# Mutating an antibody against a DbpA RNA-binding domain

The target is a DbpA RNA-binding domain-containing protein from Eubacteriales, possibly just one domain of it. The site spans helices, strands and loops, mixing hydrophobic and basic side chains.

Target sequence: MHSEVTRIYLNAGKKKKIRIIDIVGTFSNIKGINNEDIGVIEVHDLYSYVDVLNYKGEKFLKDYNQINIKKKLVKVRRDNKI

Starting antibody Fv: VH: QVQLVQSGAEVKKPGSSVKVSCKASGGSSKINFLSWVRQAPGQGLEWMGWIRLNGRITNYAQKFQGRVIITADESSNTAYMELNSLKSEDTAVYYCAKLILYDDSDSDGSFILLALIWGQGTMVTVSS VL: DIVLTQTPLSLPVSLGDQASISCRSSQSLLDDDGSTYLHWYLQKPGQSPKLLIYKVSKRFSGVPDRFSGSGSGTDFTLKISRVEAEDLGVYFCSQDLSDDSNTFGAGTKLELK

In silico complex, binder last:
């Protein structure tokens, strides 16, 4: 059973000039993910988290292990601490 | 067309707090960000922070961190800015502005926040 | 915070003049995504600010072509080829390179001589 909310770890943050709006814009452009599916975002110095809602995060992780955010290649994985 | 209507002018004493409201009416967008900007008399604009209405994310300018609280009530389409521990230097017109997340495909798909729609402003006067 | 310094602070003109306004940033506004995060707003008397130019040189919808922007890195210029009465007001540059700052210049007041 996939969880309604999936917290996604991104291996990029403020040191790579990743902004919250870059994460929102990038995830909203992923097929099957809309703005309403994007929840809490945390941007730290070296990493970020984004919550994907409405049971859509596990499908995303099945299809992606990295994405481009602000033209920077960013590794993605499930945050094990959710 | 979206319109932003702010609460009325306020006169406050130093050390008190003010809470300014900003009600959005009219159209909608896929991504809703709302910011607060102030302008002291005869001075330039100063960004205070923004809120993403969906997901309840706030981001504050470093100067105001710890003194400003930006909130929103999605059911009433109203955002709020509360500024604590007021000083005379906080005398200003306070604006809310709707930010549009703009994907400029001509510039390789990078995102920017554009402040396209502004409220009418709320004068807050802090005097002893 | 990134500081934006505008010059001049006041620019007296006659209608029909060319006007030039400078904005300098304390650090580069160019990111390695290839974009430069510098924008221009006009605040007419008694009105809220309105967007003129974004990403240095791109005119927002409905902005007349007498407005042009240029520059790179830390040095930027807004030009008005022929000033009209509706162009009077205060011009601000702004930047949004990072989440924890969105800063404005102090403004340049374009006013009649």
């Amino acid at each position: 059973m996939h969880s309604e909310v999936t917290r996604i770890y991104l291996n990029a943050g403020k040191k790579k000039k990743i902004r919250i709006i870059d994460i929102v814009g990038t995830f909203s452009n992923i097929k099957g993910i809309n703005n309403e599916d994007i929840g809490v975002i945390e941007v730290h110095d070296l990493y970020s988290y984004v919550d994907v809602l409405n049971y859509k995060g596990e499908k995303f992780l099945k299809d992606y292990n990295q994405i481009n955010i602000k033209k920077k290649l960013v590794k993605v994985r499930r945050d094990n601490k959710i | 067309q979206v319109q932003l209507v702010q609460s009325g002018a306020e006169v406050k004493k130093p050390g008190s707090s003010v809470k300014v409201s900003c009600k959005a009416s009219g159209g909608s967008s896929k991504i809703n960000f709302l910011s607060w900007v102030r302008q002291a008399p005869g001075q330039g604009l100063e960004w205070m922070g923004w809120i993403r209405l969906n997901g309840r994310i706030t981001n504050y300018a470093q100067k105001f961190q710890g003194r400003v609280i930006i909130t929103a009530d999605e059911s009433s389409n109203t955002a709020y800015m509360e500024l604590n521990s007021l000083k005379s230097e906080d005398t200003a017109v306070y604006y809310c502005a709707k930010l549009i997340l703009y994907d400029d495909s001509d510039s390789d798909g990078s995102f920017i926040l554009l402040a396209l729609i502004w409220g009418q402003g709320t004068m807050v006067t802090v005097s002893s | 915070d990134i500081v934006l310094t505008q010059t001049p602070l006041s620019l007296p003109v006659s209608l029909g003049d060319q006007a030039s306004i400078s904005c300098r940033s304390s650090q580069s506004l160019l990111d390695d995504d290839g974009s430069t995060y510098l924008h221009w707003y006009l605040q007419k008397p008694g009105q809220s600010p309105k967007l003129l130019i974004y990403k240095v040189s791109k005119r927002f919808s409905g902005v007349p072509d007498r407005f042009s922007g240029s520059g790179s890195g830390t040095d930027f210029t807004l030009k008005i080829s022929r000033v009209e009465a509706e162009d009077l007001g205060v011009y601000f540059c702004s930047q949004d390179l990072s989440d924890d700052s969105n800063t404005f210049g102090a403004g340049t007041k374009l006013e009649l001589k």

Nothing here is measured: all structures and outcomes come from computational prediction. Numbering is sequential along each chain. Each step mutates the parent sequence, the best design so far, and is compared with it. Only improvements carry forward.

## Step 1: light D33Y

For the light D33Y variant, predicted binding persists essentially unchanged. In CDR-L1, Asp33 lies against target Lys70 and Lys71, with a backbone hydrogen bond to the latter. Tyrosine instead contacts Lys70 and Lys72 and bonds to the Lys16 backbone. The negative charge here seems dispensable.

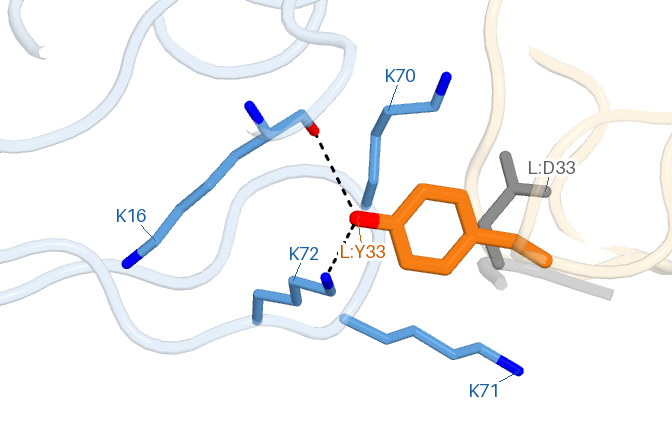
Light D33Y near target Lys16 and Lys70–Lys72, with the old side chain gray, the new one orange and target residues blue. In every panel, a dashed line is a polar contact in that particular model; only those that persist from model to model count as bonds in the text.

## Step 2: heavy I57A

Heavy I57A is predicted to be affinity-preserving. Ile57 in CDR-H2 covers target Ile20 and Ile41, while alanine reaches only Ile20. New hydrogen bonds from heavy Asn32 and Arg52 may offset the smaller hydrophobic contact.

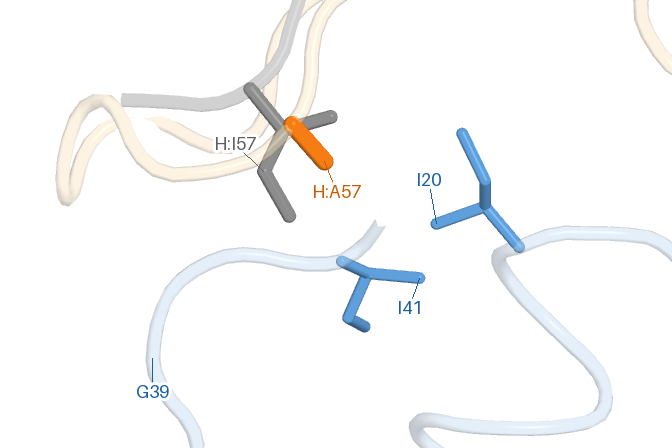
Heavy I57A with target Ile20, Gly39 and Ile41.

## Step 3: heavy K30N/F111V and light D31N

This variant is expected to bind the target worse. Heavy position 30 loses its backbone hydrogen bond to target Asn35. In CDR-H3, valine retains phenylalanine's contact with target Gly25 but not those with Thr26 and Arg19. Neutral light Asn31 gives up salt bridges to target Lys70 and Lys72. Any of these losses could contribute.

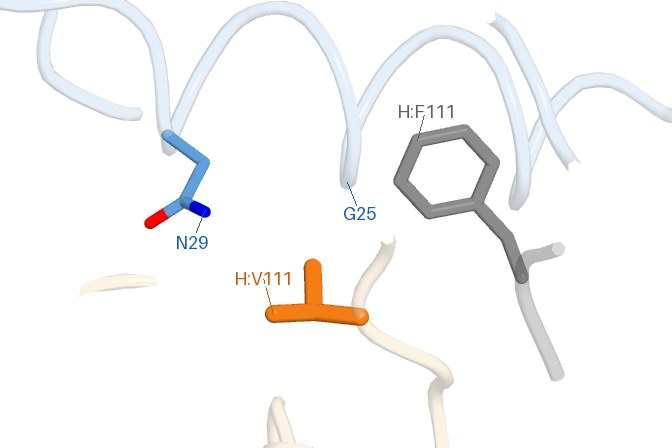
Heavy F111V near target Gly25 and Asn29, with the old binder superposed on the new pose.

## Step 4: heavy R52I/L101M and light D33S

Binding-wise, this variant is modelled as about unchanged. Isoleucine forfeits heavy Arg52's hydrogen bonds to target Asn35 and Ile38, and light Ser33 only grazes target Lys70. Heavy Met101, however, extends leucine's contact with target Ile21 to Val24 and Gly25, so gains may balance losses.

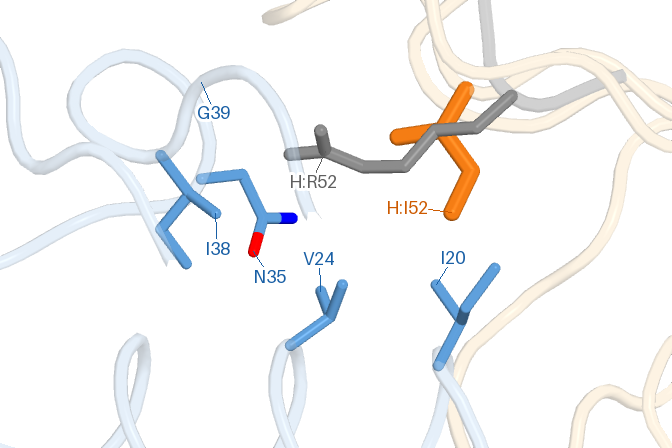
Heavy R52I with target Ile20, Val24, Asn35, Ile38 and Gly39.

## Step 5: heavy R52K/R56Y

For this variant, predicted binding improves. Lys52 keeps arginine's hydrogen bonds to target Asn35 but loses Val24 and Ile38. Heavy Arg56 has no stable contact, whereas tyrosine rests on target Gly39, Val40 and Leu53. A flat ring suits the surface that glycine leaves open, although neither mutation is tested alone. Both enter the parent sequence.

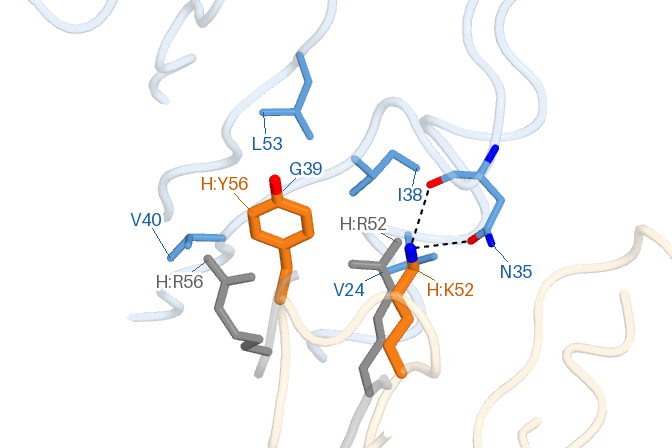
Heavy R52K/R56Y with target Val24, Asn35, Ile38–Val40 and Leu53.

## Step 6: heavy I31R

Heavy I31R is predicted to be strongly affinity-enhancing. In CDR-H1, Ile31 touches target Val24, Ser28 and Asn35, while arginine touches only Asn35. Heavy Asn59 gains target Ile20, but heavy Phe33 and Lys52 each lose an interaction. The contacts do not explain so large a gain. Arg31 joins the parent sequence.

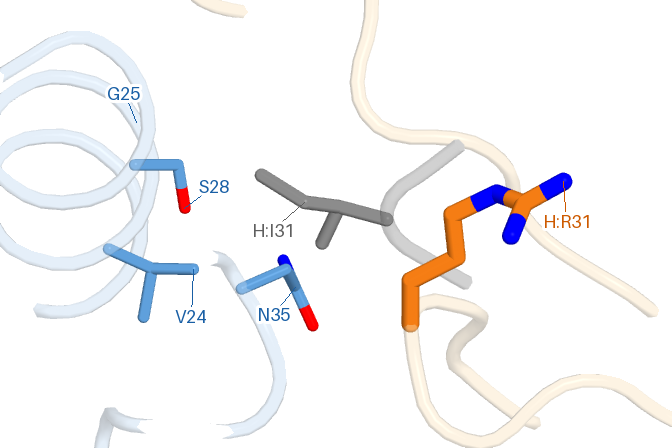
Heavy I31R with target Val24, Gly25, Ser28 and Asn35.

## Step 7: heavy Y56V/I112V and light L30V

This variant is expected to bind the target much worse. Heavy Val56 still meets target Gly39 but falls short of Val40 and Leu53. Heavy position 112 only brushes target Ile21, and light position 30 has no lasting contact, before or after. Losing the ring is a plausible cause, though not an isolated one.

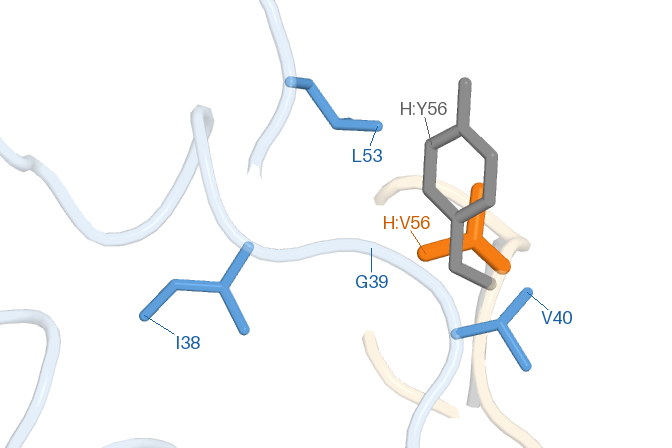
Heavy Y56V with target Ile38–Val40 and Leu53.

## Step 8: heavy I57V/Y102P

Binding-wise, this variant is modelled as severely impaired. Val57 retains target Ile20 and Ile41, and position 102 in CDR-H3 has no stable target contact as either residue. Elsewhere, light Asp31 loses its salt bridge to target Lys72 and heavy Trp50 leaves Ile21, suggesting an indirect effect.

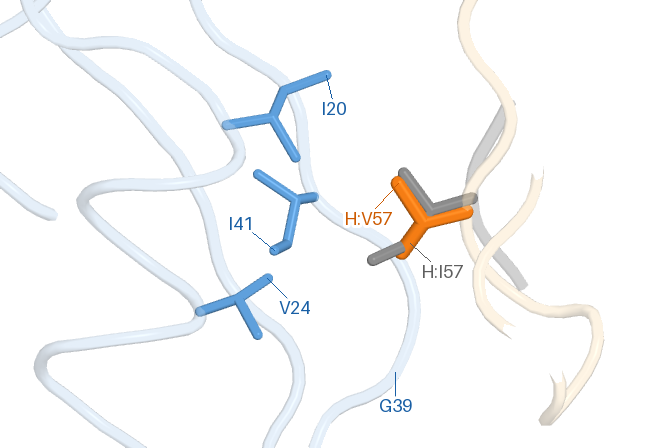
Heavy I57V with target Ile20, Val24, Gly39 and Ile41.

## Step 9: heavy K52H/I112V

For this variant, predicted binding deteriorates sharply. His52 touches target Asn35 without lysine's hydrogen bond, and Val112 stays marginal, like isoleucine. The lost bond is an uncertain explanation: step 4 tolerates its loss in another background, and I112V also appears in the drop at step 7.

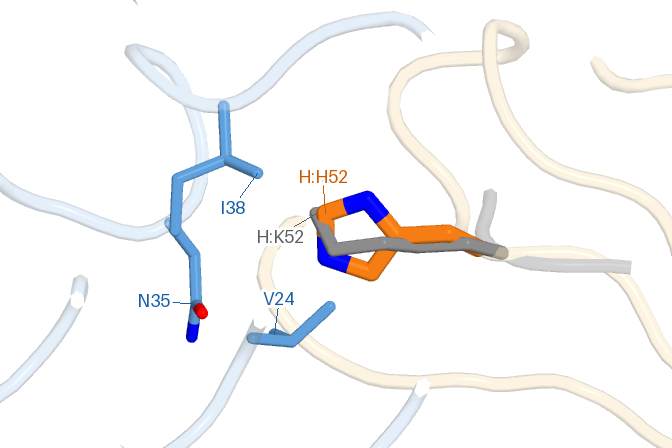
Heavy K52H with target Val24, Asn35 and Ile38.

## Step 10: heavy D104S/D108P and light S98K

This variant is predicted to be affinity-enhancing. In CDR-H3, position 104 stays clear of the target, and Pro108 weakens aspartate's contact with target Lys71. In CDR-L3, Ser98 merely skims target Arg19, while lysine lies against Lys17, presumably through its hydrocarbon stem. Light Leu97 gains a backbone hydrogen bond to target Lys70, and light Asp99 releases Arg19 and Ile20. Credit cannot be divided, and all three mutations enter the parent sequence.

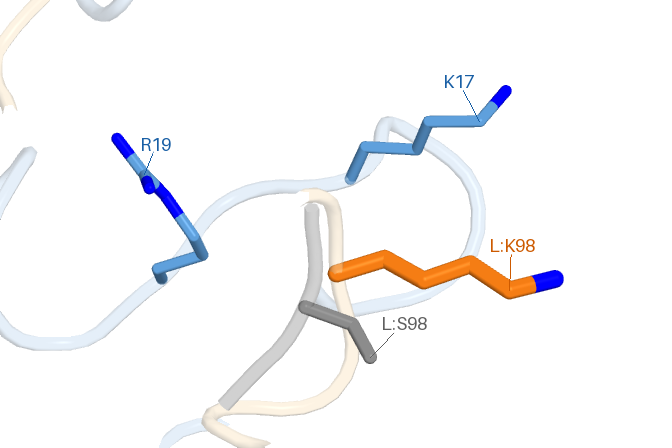
Light S98K with target Lys17 and Arg19.

## Step 11: heavy I57V/Y102P/D103E

This variant is expected to bind the target far worse. Val57 again keeps target Ile20 and Ile41, and position 102 remains out of contact. Glu103, longer than aspartate, turns a glancing contact with target Asn29 into a hydrogen bond, yet the pair from step 8 still fares poorly.

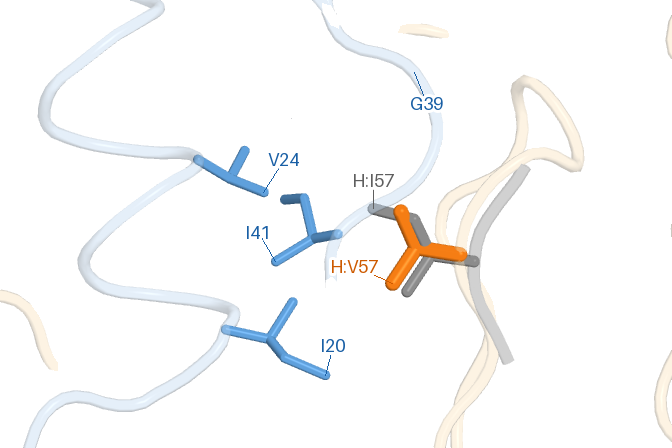
Heavy I57V with target Ile20, Val24, Gly39 and Ile41.

## Step 12: heavy Y56H and light D96N

Binding-wise, this variant is modelled as heavily impaired. Heavy His56 preserves tyrosine's contacts with target Gly39 and Leu53. Light Asp96 holds target Arg19 through a salt bridge and a backbone hydrogen bond, and asparagine loses both. Neutralizing this charge is the likelier cause, though the smaller ring may contribute.

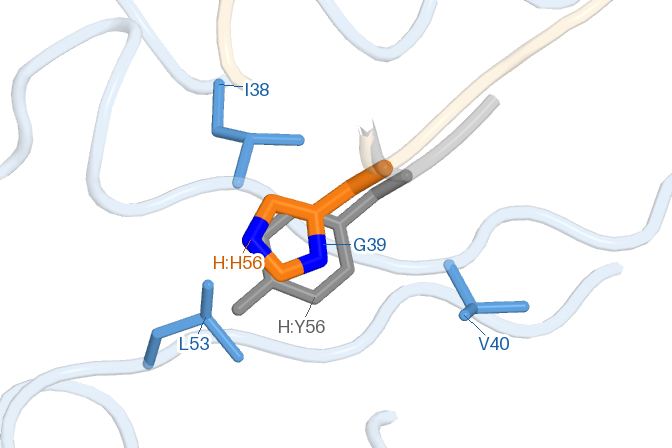
Heavy Y56H with target Ile38–Val40 and Leu53.

## Step 13: heavy N54R/I57V/D103E

For this variant, predicted binding deteriorates. Arg54 trades asparagine's hydrogen bond to the target Ile38 backbone for contact with Glu36. Val57 loses target Ile41, and heavy Tyr56 leaves Gly39 and Leu53. This loosening of CDR-H2 may outweigh the bond Glu103 makes to target Asn29.

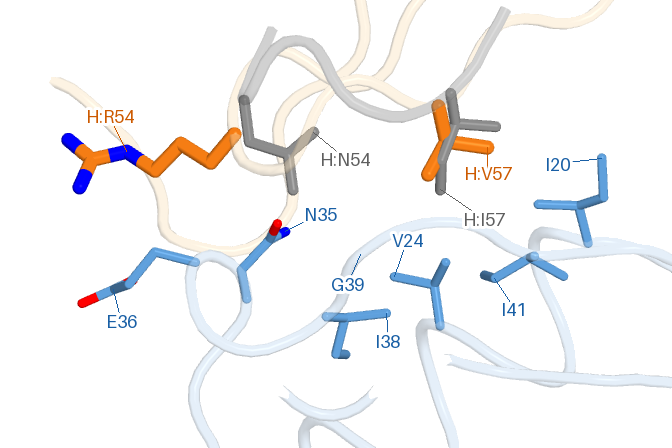
Heavy N54R/I57V with target Ile20, Val24, Asn35, Glu36, Ile38, Gly39 and Ile41.

## Step 14: heavy N54R/Y102P/D103E

This variant is predicted to be strongly affinity-lowering. Arg54 again exchanges target Ile38 for Glu36, while neither Pro102 nor Glu103 holds the target. Neighboring heavy Leu101 loses target Val24. The drop exceeds that of step 13, which casts suspicion on the proline.

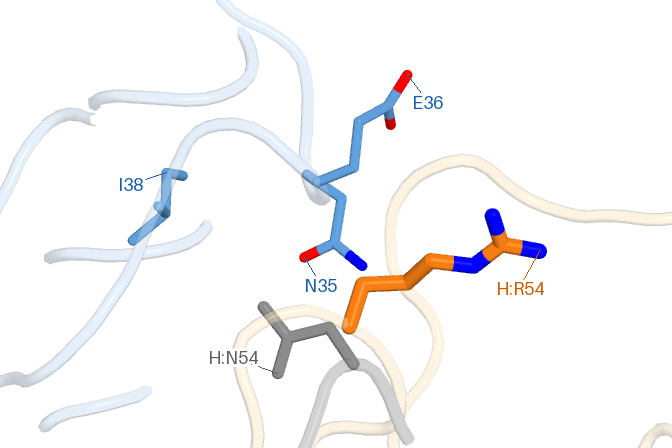
Heavy N54R with target Asn35, Glu36 and Ile38.

## Step 15: heavy K52L/Y102P

This variant is expected to bind the target much worse. Leu52 touches target Asn35 but lacks lysine's hydrogen bond to it and its contact with Val24. Pro102 stays off the target, and heavy Leu101 again loses Val24. With proline present, the cost of leucine is unclear.

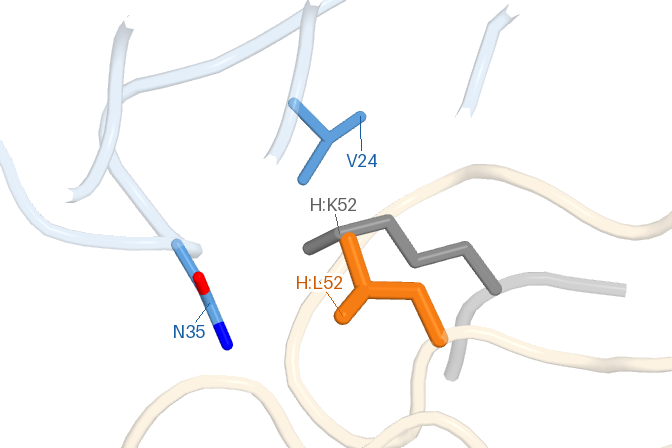
Heavy K52L with target Val24 and Asn35.

## Step 16: heavy Y102P

Binding-wise, heavy Y102P is modelled as severely impaired. Neither residue contacts the target steadily, yet heavy Leu101 loses target Val24 and light Asp31 stops lying against Lys70. Proline restricts the backbone and lacks an amide hydrogen, so it may reshape CDR-H3; losing the ring may also remove internal support. This mutation alone could account for steps 8, 11, 14 and 15.

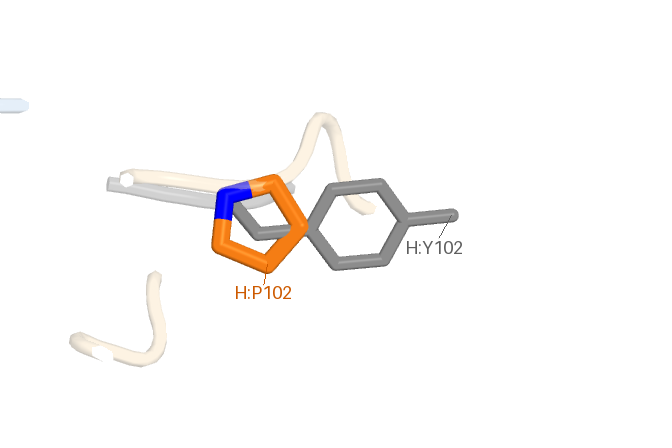
Heavy Y102P, with no target residue close enough to draw.

## The final design

The best design comes from step 10 and carries heavy I31R/R52K/R56Y/D104S/D108P and light S98K. It is predicted to bind far better than the start, with a confidently modelled interface.

Final sequence: VH: QVQLVQSGAEVKKPGSSVKVSCKASGGSSKRNFLSWVRQAPGQGLEWMGWIKLNGYITNYAQKFQGRVIITADESSNTAYMELNSLKSEDTAVYYCAKLILYDSSDSPGSFILLALIWGQGTMVTVSS VL: DIVLTQTPLSLPVSLGDQASISCRSSQSLLDDDGSTYLHWYLQKPGQSPKLLIYKVSKRFSGVPDRFSGSGSGTDFTLKISRVEAEDLGVYFCSQDLKDDSNTFGAGTKLELK

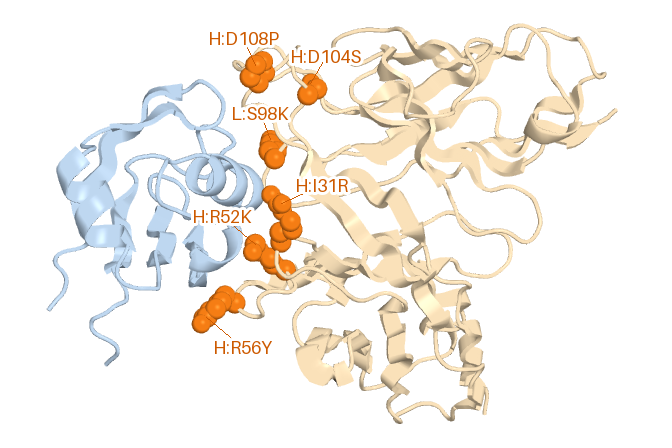
The final complex, with the target pale blue, the binder pale orange and side chains that differ from the start as orange spheres.

## What the target wants

The predictions favor hydrophobic cover from the heavy chain. Its Phe33, Trp50, Leu101 and Leu113 gather around target Ile21, while Phe111 lies over Gly25 and Thr26 and Tyr56 over Gly39 and Leu53. At target Asn35 and Ile38, they favor polar partners: heavy Arg31, Lys52 and Asn54. On the light chain, they favor acidic Asp31 opposite target Lys70 and Lys72, and Asp96 opposite Arg19. Among these, only heavy Arg31 is supported by a single mutation. Light position 33 and heavy position 57 appear more forgiving.

The predictions argue against neutralizing those two aspartates, shrinking the aromatics at heavy 56 and 111, or placing arginine at heavy 54, although each is tested only in combination. Most clearly, they disfavor proline at heavy 102, a position that matters without holding the target itself.